# Shaping a nanobody against an ABM domain-containing protein

The target was an ABM domain-containing protein with this sequence: MTVIVAGKVYVDPEKRDRYVEGHQVIVEKARAHPGCLDVVISADTLEPGRVNIFEYWESEEVLNAWRAISPRPTYSAEIRDGEVFKHRVSYSGPPFD

The binder, a nanobody (VHH), started from this one: QLQLVESGGGLVQPGGSLRLSCAASGFNFQLYDMAWVRQPHGKGLEYIATIEAFFGYQYYSDSVKGRFTISRDNAKNTLYLQMNSLKPEDTAMYYCARLKDFSSVTIDYKGQGTQVTVSS

This is the structural model for those sequences.
Amino acid sequence: MTVIVAGKVYVDPEKRDRYVEGHQVIVEKARAHPGCLDVVISADTLEPGRVNIFEYWESEEVLNAWRAISPRPTYSAEIRDGEVFKHRVSYSGPPFD
Amino acid sequence: QLQLVESGGGLVQPGGSLRLSCAASGFNFQLYDMAWVRQPHGKGLEYIATIEAFFGYQYYSDSVKGRFTISRDNAKNTLYLQMNSLKPEDTAMYYCARLKDFSSVTIDYKGQGTQVTVSS
Repeated sequence: MTVIVAGKVYVDPEKRDRYVEGHQVIVEKARAHPGCLDVVISADTLEPGRVNIFEYWESEEVLNAWRAISPRPTYSAEIRDGEVFKHRVSYSGPPFD
Repeated sequence: QLQLVESGGGLVQPGGSLRLSCAASGFNFQLYDMAWVRQPHGKGLEYIATIEAFFGYQYYSDSVKGRFTISRDNAKNTLYLQMNSLKPEDTAMYYCARLKDFSSVTIDYKGQGTQVTVSS
């Protein structure tokens, strides 16, 4: 069963872009990890302090294995707020049908 | 009144297991990266495991990698350390710590500790 981890965190707006850049190493390594379907850590287009998170994994076991070996970010900042959920996917299909 | 209260330490034989807990209060636990550090008698602090608040990334010192597992339950404001295949060298005071900065692993608060003793 595939899993999606998705949500948002908020940091100081003046540090947000550097925070996103500091996670580039994590995105690069995650996308190369066996069983990673996609990973995105990106700046929100509307809210200046918001960072959007999307992870897509073949299974929860693969996600847990990745979490145990992920590199550290090269820059971090105090998280002021956040909400991130794991979704166990029962079906994936075309966006139109 | 920020508090970090460790428990679950004790005396265990080599090869045994223990599970440490840390109850957090007085701050928004879910926002903070957390760590376990230890201090063997007469020695300095050793960082042994860290866990990130939202992404859940875990980092381990070489001395415990593969034997210890850090985890957290944000709904219970609790940090855990599962310690397996314990060795006499693991004997130390174990502290729960809140990190100021995950990339530099800087501690801003540390609990009172719980003693782990591994001896035959």

## The site

Let's begin with where the nanobody sat. Its Phe54 lay against target Val9, Ile79, Gly82 and Val84, a surface built mostly from strands. Binder Phe55 and Tyr57 covered a neighboring patch of helices and strands, and binder Gln58 made a backbone-to-backbone hydrogen bond with target Arg67. Binder Tyr59 and Phe102 met a target loop around Arg72.

All the structures and changes in binding that follow were computed, and none was measured. Residues are numbered sequentially along each chain, without an antibody numbering scheme. Every mutation was in the binder, and each variant was built from the best design so far, which we'll call the parent.

## The target's loop and the helix-and-strand patch

The first variant was Leu31Phe + Asp101Asn + Ser103Val. Leu31 had rested on target Asp81. Asp101 had only grazed target Ser76, and Ser103 had brushed target Arg72, Pro73 and Ser76.

Predicted binding was essentially unchanged, so the parent stayed. Phe31 still lay on Asp81, and Val103 settled against target Pro73, Tyr75 and Ser76, while Asn101 found no steady partner. The extra packing may have been worth little, or been offset by the other mutations.

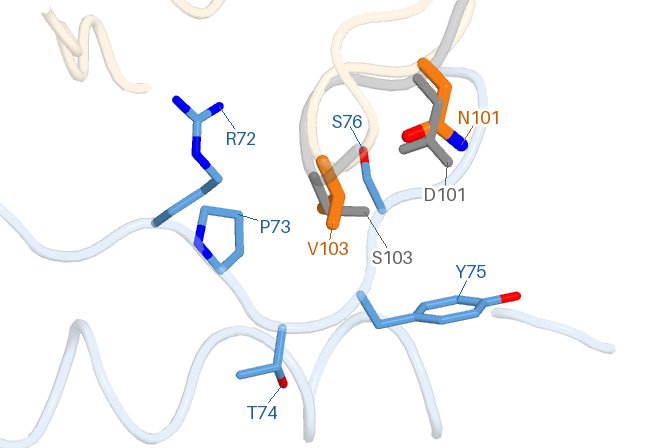
Ser103Val and Asp101Asn beside target Arg72 through Ser76, with old side chains in gray, new ones in orange and target residues in blue. The close-ups each come from a single predicted structure, whose polar contacts are dashed; the text goes by what most predictions agree on, which may be fewer bonds.

Next came Phe55Leu + Tyr57Trp. Phe55 had touched target His23, Ile41 and Ile53, with a backbone hydrogen bond to Arg67. Tyr57 had lain against target Ile26, Trp66, Arg67 and Ser70.

This variant was predicted to bind more tightly, and it became the parent. Notice how the two residues redivided the surface. Leu55 kept Ile53 and the backbone bond, while Trp57 took over His23 and Ile41 and retained Ile26 and Ser70. Elsewhere, binder Tyr59 gained a hydrogen bond to the backbone of target Ser70, and binder Phe102 and Val105 closed onto target Arg72. Plausibly the smaller leucine made room for the broad indole ring on this largely nonpolar patch, though the credit belonged to the pair.

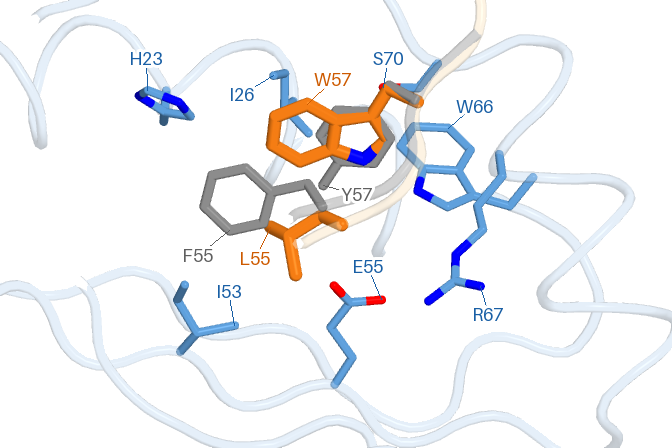
Tyr57Trp and Phe55Leu among target His23, Ile26, Ile53, Trp66, Arg67 and Ser70.

Now consider Trp57Asp + Tyr59Arg + Ser103His. Trp57 had covered the patch we just saw. Tyr59 had lain along target Ser70, Pro71 and Arg72, hydrogen bonding to their backbone, and Ser103 by then rested on target Pro73 and Tyr75.

The prediction was for far weaker binding, and the variant was dropped. It had no reliable modelled position, so there were no new contacts to read. A carboxylate among isoleucines would probably be costly, as might an arginine beside the target's positive Arg72.

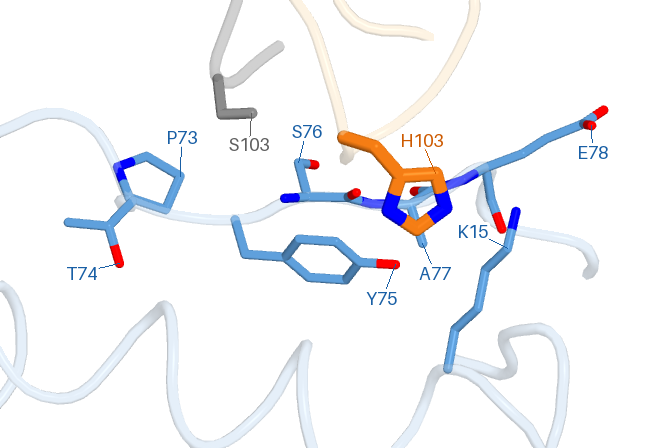
Ser103His, with the variant laid onto the parent's pose, near target Lys15 and Pro73 through Glu78.

Leu31Ile + Leu55Gln + Asp101Glu touched three regions. Leu31 had contacted target Asp81, Leu55 had met target Ile53 and Arg67, and Asp101 had skimmed target Ser76.

This combination was predicted to bind much more weakly and was set aside. With no dependable structure, the cause remained a guess, but a polar glutamine against Ile53 could have given up water without gaining hydrogen bonds in return.

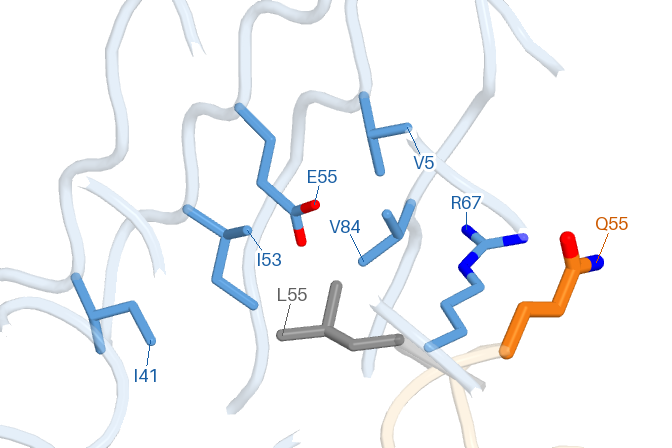
Leu55Gln, overlaid on the parent's pose, with target Val5, Ile41, Ile53, Glu55, Arg67 and Val84.

## The strands and the stretch from target Arg67 to Arg72

In Phe54Leu + Tyr59Trp, one side chain shrank and another grew. Phe54 had covered target Val9, Ile79, Gly82 and Val84, and Tyr59 had bonded to the backbone of the target loop.

The pair was predicted to bind far more weakly, with no convincing placement, so the parent remained. Tryptophan is bulkier than tyrosine and lacks its hydroxyl, which may have disrupted the loop contacts. The leucine's share could not be separated.

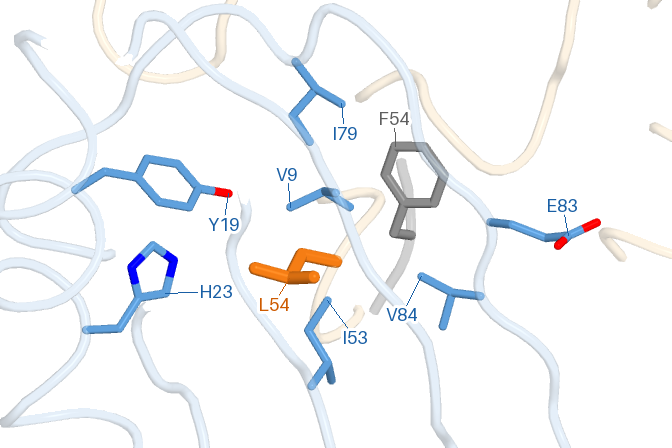
Phe54Leu with target Val9, Tyr19, His23, Ile53, Ile79 and Val84.

The next variant was Leu55Ile + Gly56Ser + Asp101Tyr. Leu55 had leaned on target Ile53 and bonded through its backbone to target Arg67. Gly56 had scarcely reached that arginine, and Asp101 had made only glancing contact with target Ser76.

Modelled binding was much weaker, and these mutations were discarded. No trustworthy complex emerged to explain why. Isoleucine branches close to the backbone and serine allows fewer conformations than glycine, so either might have distorted this turn; the bulky tyrosine was another suspect.

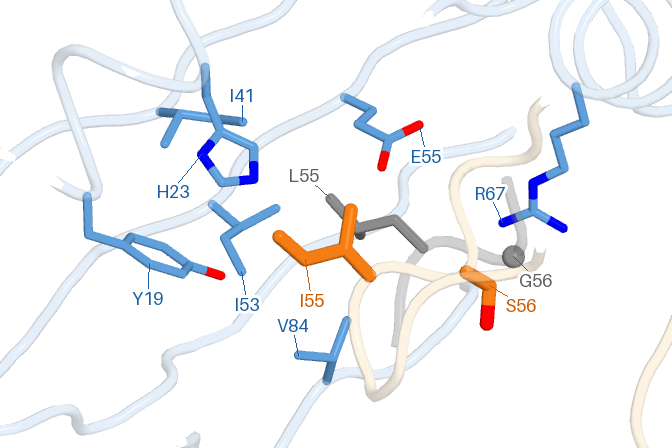
Leu55Ile and Gly56Ser near target His23, Ile41, Ile53, Glu55 and Arg67.

What about Phe54Leu + Trp57Tyr + Phe102Trp? Phe54 had sat on the strand surface, and Trp57 on target His23, Ile26, Ile41 and Ser70. Phe102 had lain against target Arg72 and Pro73, with a backbone hydrogen bond to Arg72.

The variant was predicted to bind more weakly and was not kept. Leu54 fell short of target Val9. Tyr57 reached target Trp66 and Arg67 and hydrogen bonded to target Glu55, but gave up His23 and Ile41. Trp102 touched target Pro73 and Ser76 and lost Arg72, while binder Tyr59 lost its bonds to target Ser70 and Arg72. Apparently the new contacts did not repay those losses.

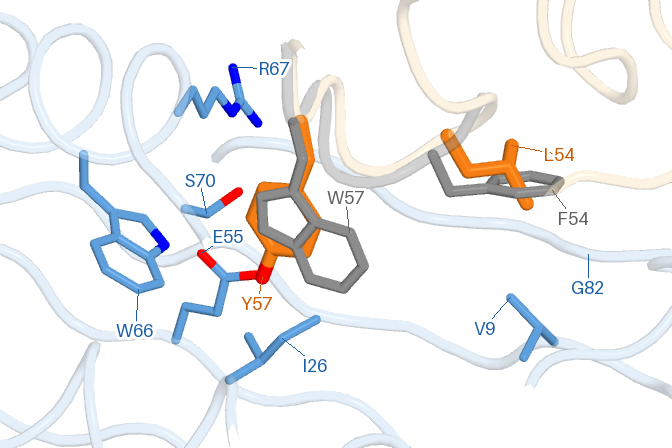
Trp57Tyr and Phe54Leu with target Val9, Ile26, Glu55, Trp66, Arg67, Ser70 and Gly82.

Thr50Leu + Phe102Trp changed two neighbors of target Arg72. Thr50 had only brushed it, whereas Phe102 had both packed and bonded there.

Together they were predicted to bind far more weakly, leaving the parent in place. The nanobody could not be positioned with confidence. Two larger side chains may have crowded the arginine.

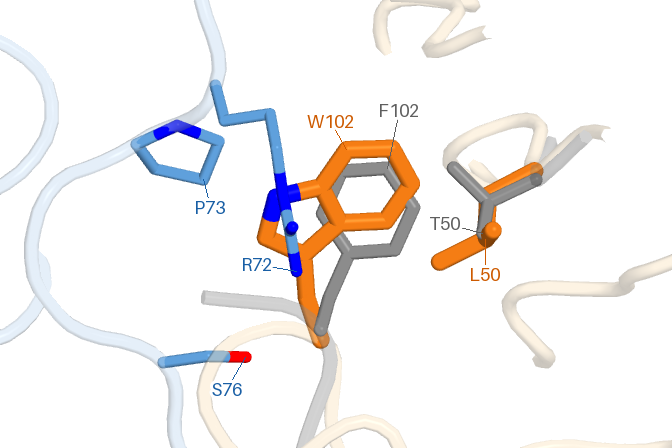
Phe102Trp and Thr50Leu around target Arg72, Pro73 and Ser76.

Then came Gly56Tyr + Tyr59Leu. Gly56 had lain just within reach of target Arg67, and Tyr59 had followed target Ser70 through Arg72.

Much weaker binding was predicted, with no settled arrangement, and the variant went no further. Leucine cannot make tyrosine's side-chain hydrogen bonds, and a ring at position 56 may not have fitted.

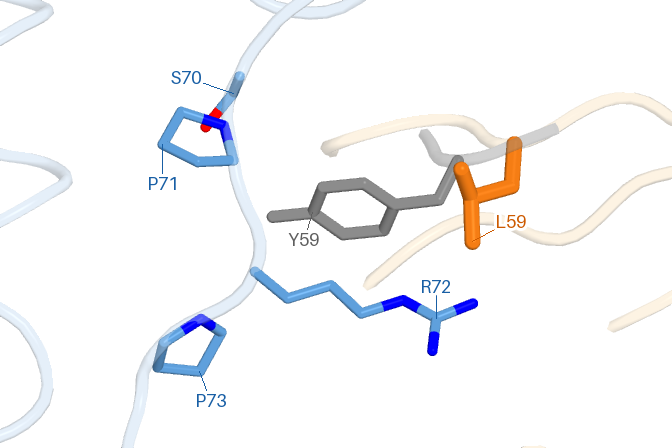
Tyr59Leu beside target Ser70, Pro71, Arg72 and Pro73.

## From target Ser76 toward the strands

Asp101Asn + Ser103Ala altered the nanobody's third binding loop. Asp101 had hardly touched target Ser76, and Ser103 had rested on target Pro73 and Tyr75.

This pair was predicted to bind more tightly and was carried forward. Asn101 packed against Ser76 and hydrogen bonded to its backbone, while Ala103 met Pro73, Tyr75 and Ser76. A neutral amide and a small methyl group probably let the loops sit closer. Recall that Asn101 had found no partner in the first variant, so its contribution seemed to depend on its surroundings.

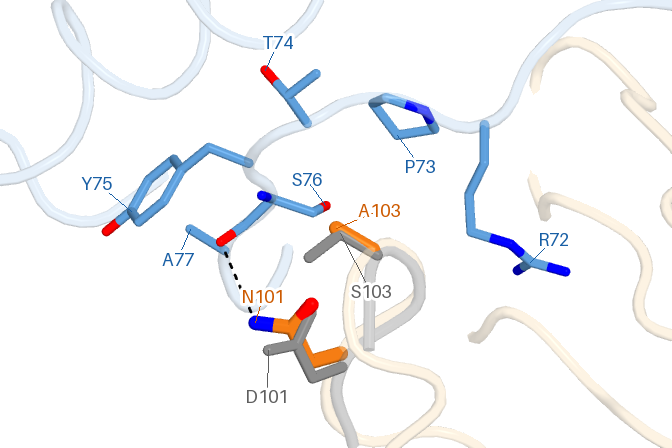
Ser103Ala and Asp101Asn along target Arg72 through Ala77.

On that parent came Phe54Leu + Trp57Tyr. Phe54 had reached target Val9 on the strand surface, and Trp57 had spanned target His23, Ile26, Ile41 and Ser70.

The result was predicted to bind more weakly, and the parent held. Leu54 again missed Val9, and Tyr57 again bonded to target Glu55 while leaving His23 and Ile41. Binder Asn101 and Ala103 also lost packing on target Ser76 and Pro73, respectively. With Leu55 in place, tyrosine may have been too small to fill the patch.

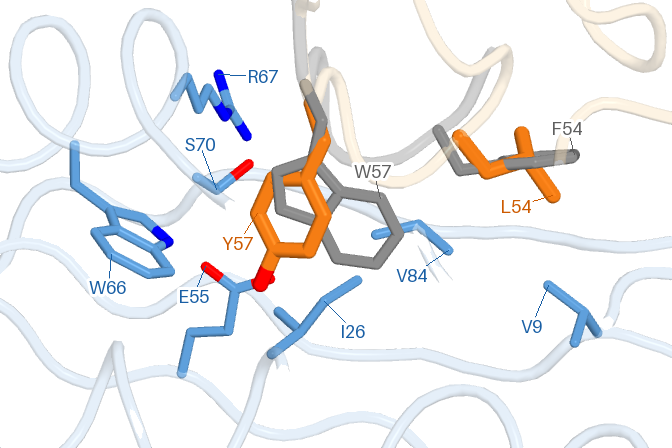
Trp57Tyr and Phe54Leu near target Val9, Ile26, Glu55, Trp66, Arg67, Ser70 and Val84.

Take Tyr32Lys + Phe54Leu + Phe102Tyr next. Tyr32 had grazed target Glu78, Phe54 had covered the strand surface, and Phe102 had engaged target Arg72 and Pro73.

Tighter binding was predicted, making this the new parent. Lys32 formed a salt bridge with Glu78. Leu54 kept target Ile79, Gly82 and Val84, and binder Leu55 now reached Val84 too. Tyr102 retained Pro73 and the backbone bond to Arg72. The charge pair was a likely contributor, though it was never isolated. Losing target Val9 was evidently tolerable here, which cast more suspicion on Trp57Tyr in the previous variant.

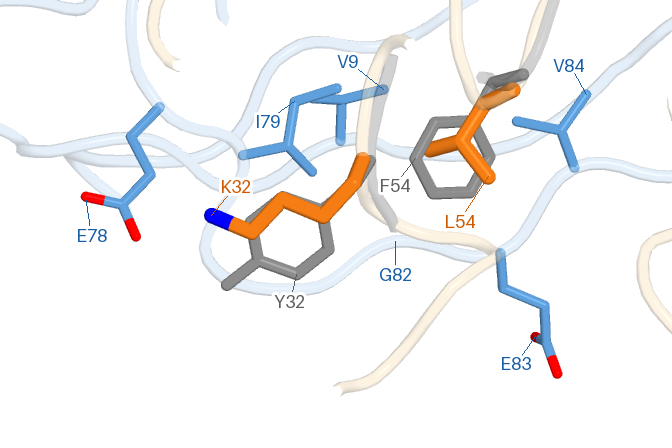
Phe54Leu and Tyr32Lys with target Val9, Glu78, Ile79, Gly82 and Val84.

## The surface around target Val84

Leu54Phe + Leu55Trp + Trp57Leu rearranged the large side chains. Leu54 had touched target Ile79, Gly82 and Val84; Leu55, target Ile53, Val84 and Arg67; and Trp57, the patch around target Ile26.

This variant was predicted to bind far more weakly and was dropped without a credible model of the complex. All three positions had stayed hydrophobic, which suggested that the placement of bulk mattered.

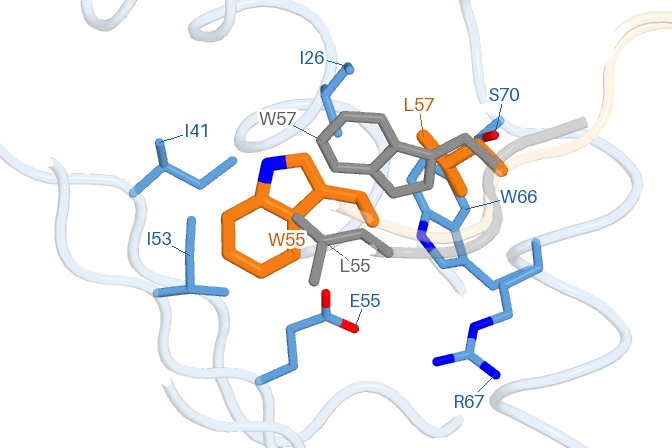
Leu55Trp and Trp57Leu, superimposed on the parent's pose, with target Ile26, Ile41, Ile53, Trp66 and Arg67.

In Leu31Tyr + Leu54Gln, the first leucine had rested on target Asp81 and the second on target Ile79, Gly82 and Val84.

Computed binding stayed about the same, and so did the parent. Tyr31 spread across target Ile79 through Gly82 and hydrogen bonded to Asp81. Gln54 touched only target Val9, and binder Asn101 lost its packing on target Ser76. Gains at position 31 may have balanced losses elsewhere.

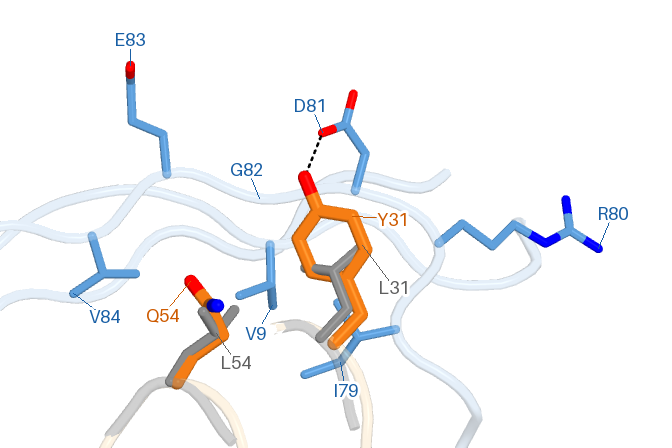
Leu31Tyr and Leu54Gln beside target Val9 and Ile79 through Val84.

Leu54Val + Tyr59Glu replaced the same strand-facing leucine, along with a tyrosine that in this parent lay only against target Arg72.

The variant was predicted to bind more weakly and was set aside, even though Glu59 made a salt bridge with Arg72. Val54 touched target Val9 and Val84 but left Ile79 and Gly82. Binder Leu55 and Asn101 lost their packing on target Val84 and Ser76. The charge pair probably could not make up for the looser fit.

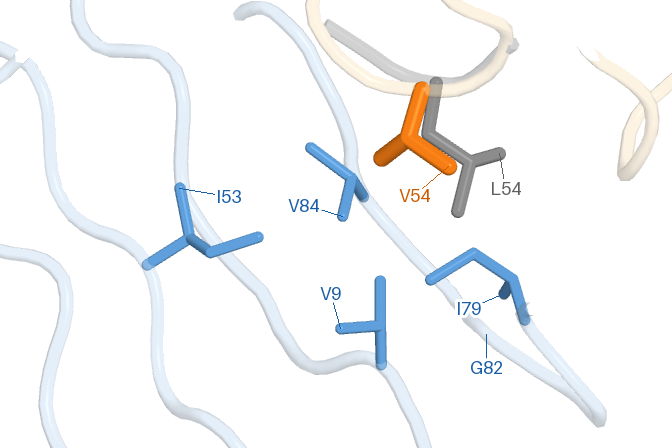
Leu54Val among target Val9, Ile53, Ile79, Gly82 and Val84.

Leu54Phe + Ala103Ser restored two starting residues. Leu54 had covered target Ile79, Gly82 and Val84, and Ala103 had met target Pro73, Tyr75 and Ser76.

Weaker binding was predicted, so the parent stood. Phe54 regained target Val9, and Ser103 traded packing on Ser76 for a hydrogen bond to its backbone. Once more, binder Leu55 and Asn101 lost their packing on target Val84 and Ser76, so the cost may have fallen on the neighbors.

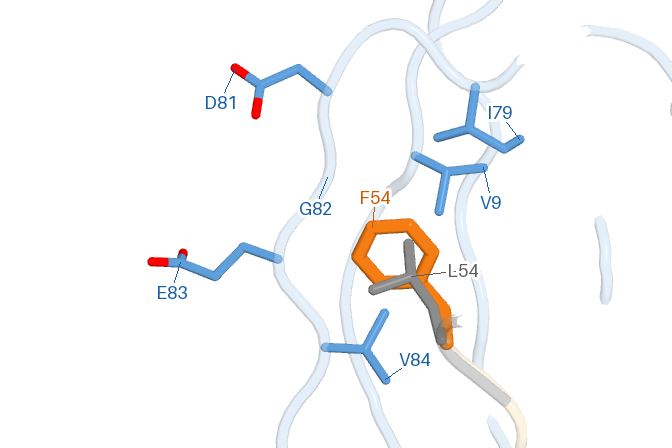
Leu54Phe with target Val9, Ile79, Asp81, Gly82 and Val84.

## The whole interface

The best design carried Tyr32Lys + Phe54Leu + Phe55Leu + Tyr57Trp + Asp101Asn + Phe102Tyr + Ser103Ala. It was predicted to bind far more tightly than the starting nanobody, with a confidently modelled interface.

Its sequence was: QLQLVESGGGLVQPGGSLRLSCAASGFNFQLKDMAWVRQPHGKGLEYIATIEALLGWQYYSDSVKGRFTISRDNAKNTLYLQMNSLKPEDTAMYYCARLKNYASVTIDYKGQGTQVTVSS

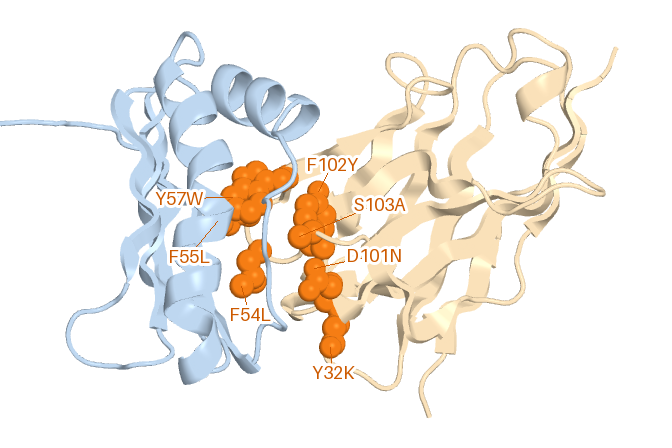
The final complex, with the target in pale blue, the binder in pale orange and side chains that differ from the start as orange spheres.

So what did this target want? Mutations always came in groups, so preferences at single positions remained inferences. At the center, the predictions favored two leucines and a broad aromatic ring: binder Leu54 on target Ile79, Gly82 and Val84, binder Leu55 on target Ile53 and Val84, and binder Trp57 across target His23, Ile26, Ile41 and Ser70. Binder Gly56 stayed small, and the backbones of binder Leu55 and Gln58 bonded to target Arg67.

Along the target's loop, they favored binder Tyr59 and Val105 against Arg72, with hydrogen bonds to that arginine from binder Thr50 and the backbone of position 102, where phenylalanine or tyrosine covered target Pro73. Farther along, they favored a neutral Asn101 and a small Ala103 at target Ser76, and a positive Lys32 opposite target Glu78. Binder position 31 appeared to tolerate aromatic rings.

The predictions argued against combinations that shrank binder Trp57, replaced Leu55 or Tyr59, enlarged Thr50 or Gly56, or put tryptophan at 102. They favored new hydrogen bonds and salt bridges when the surrounding packing largely survived.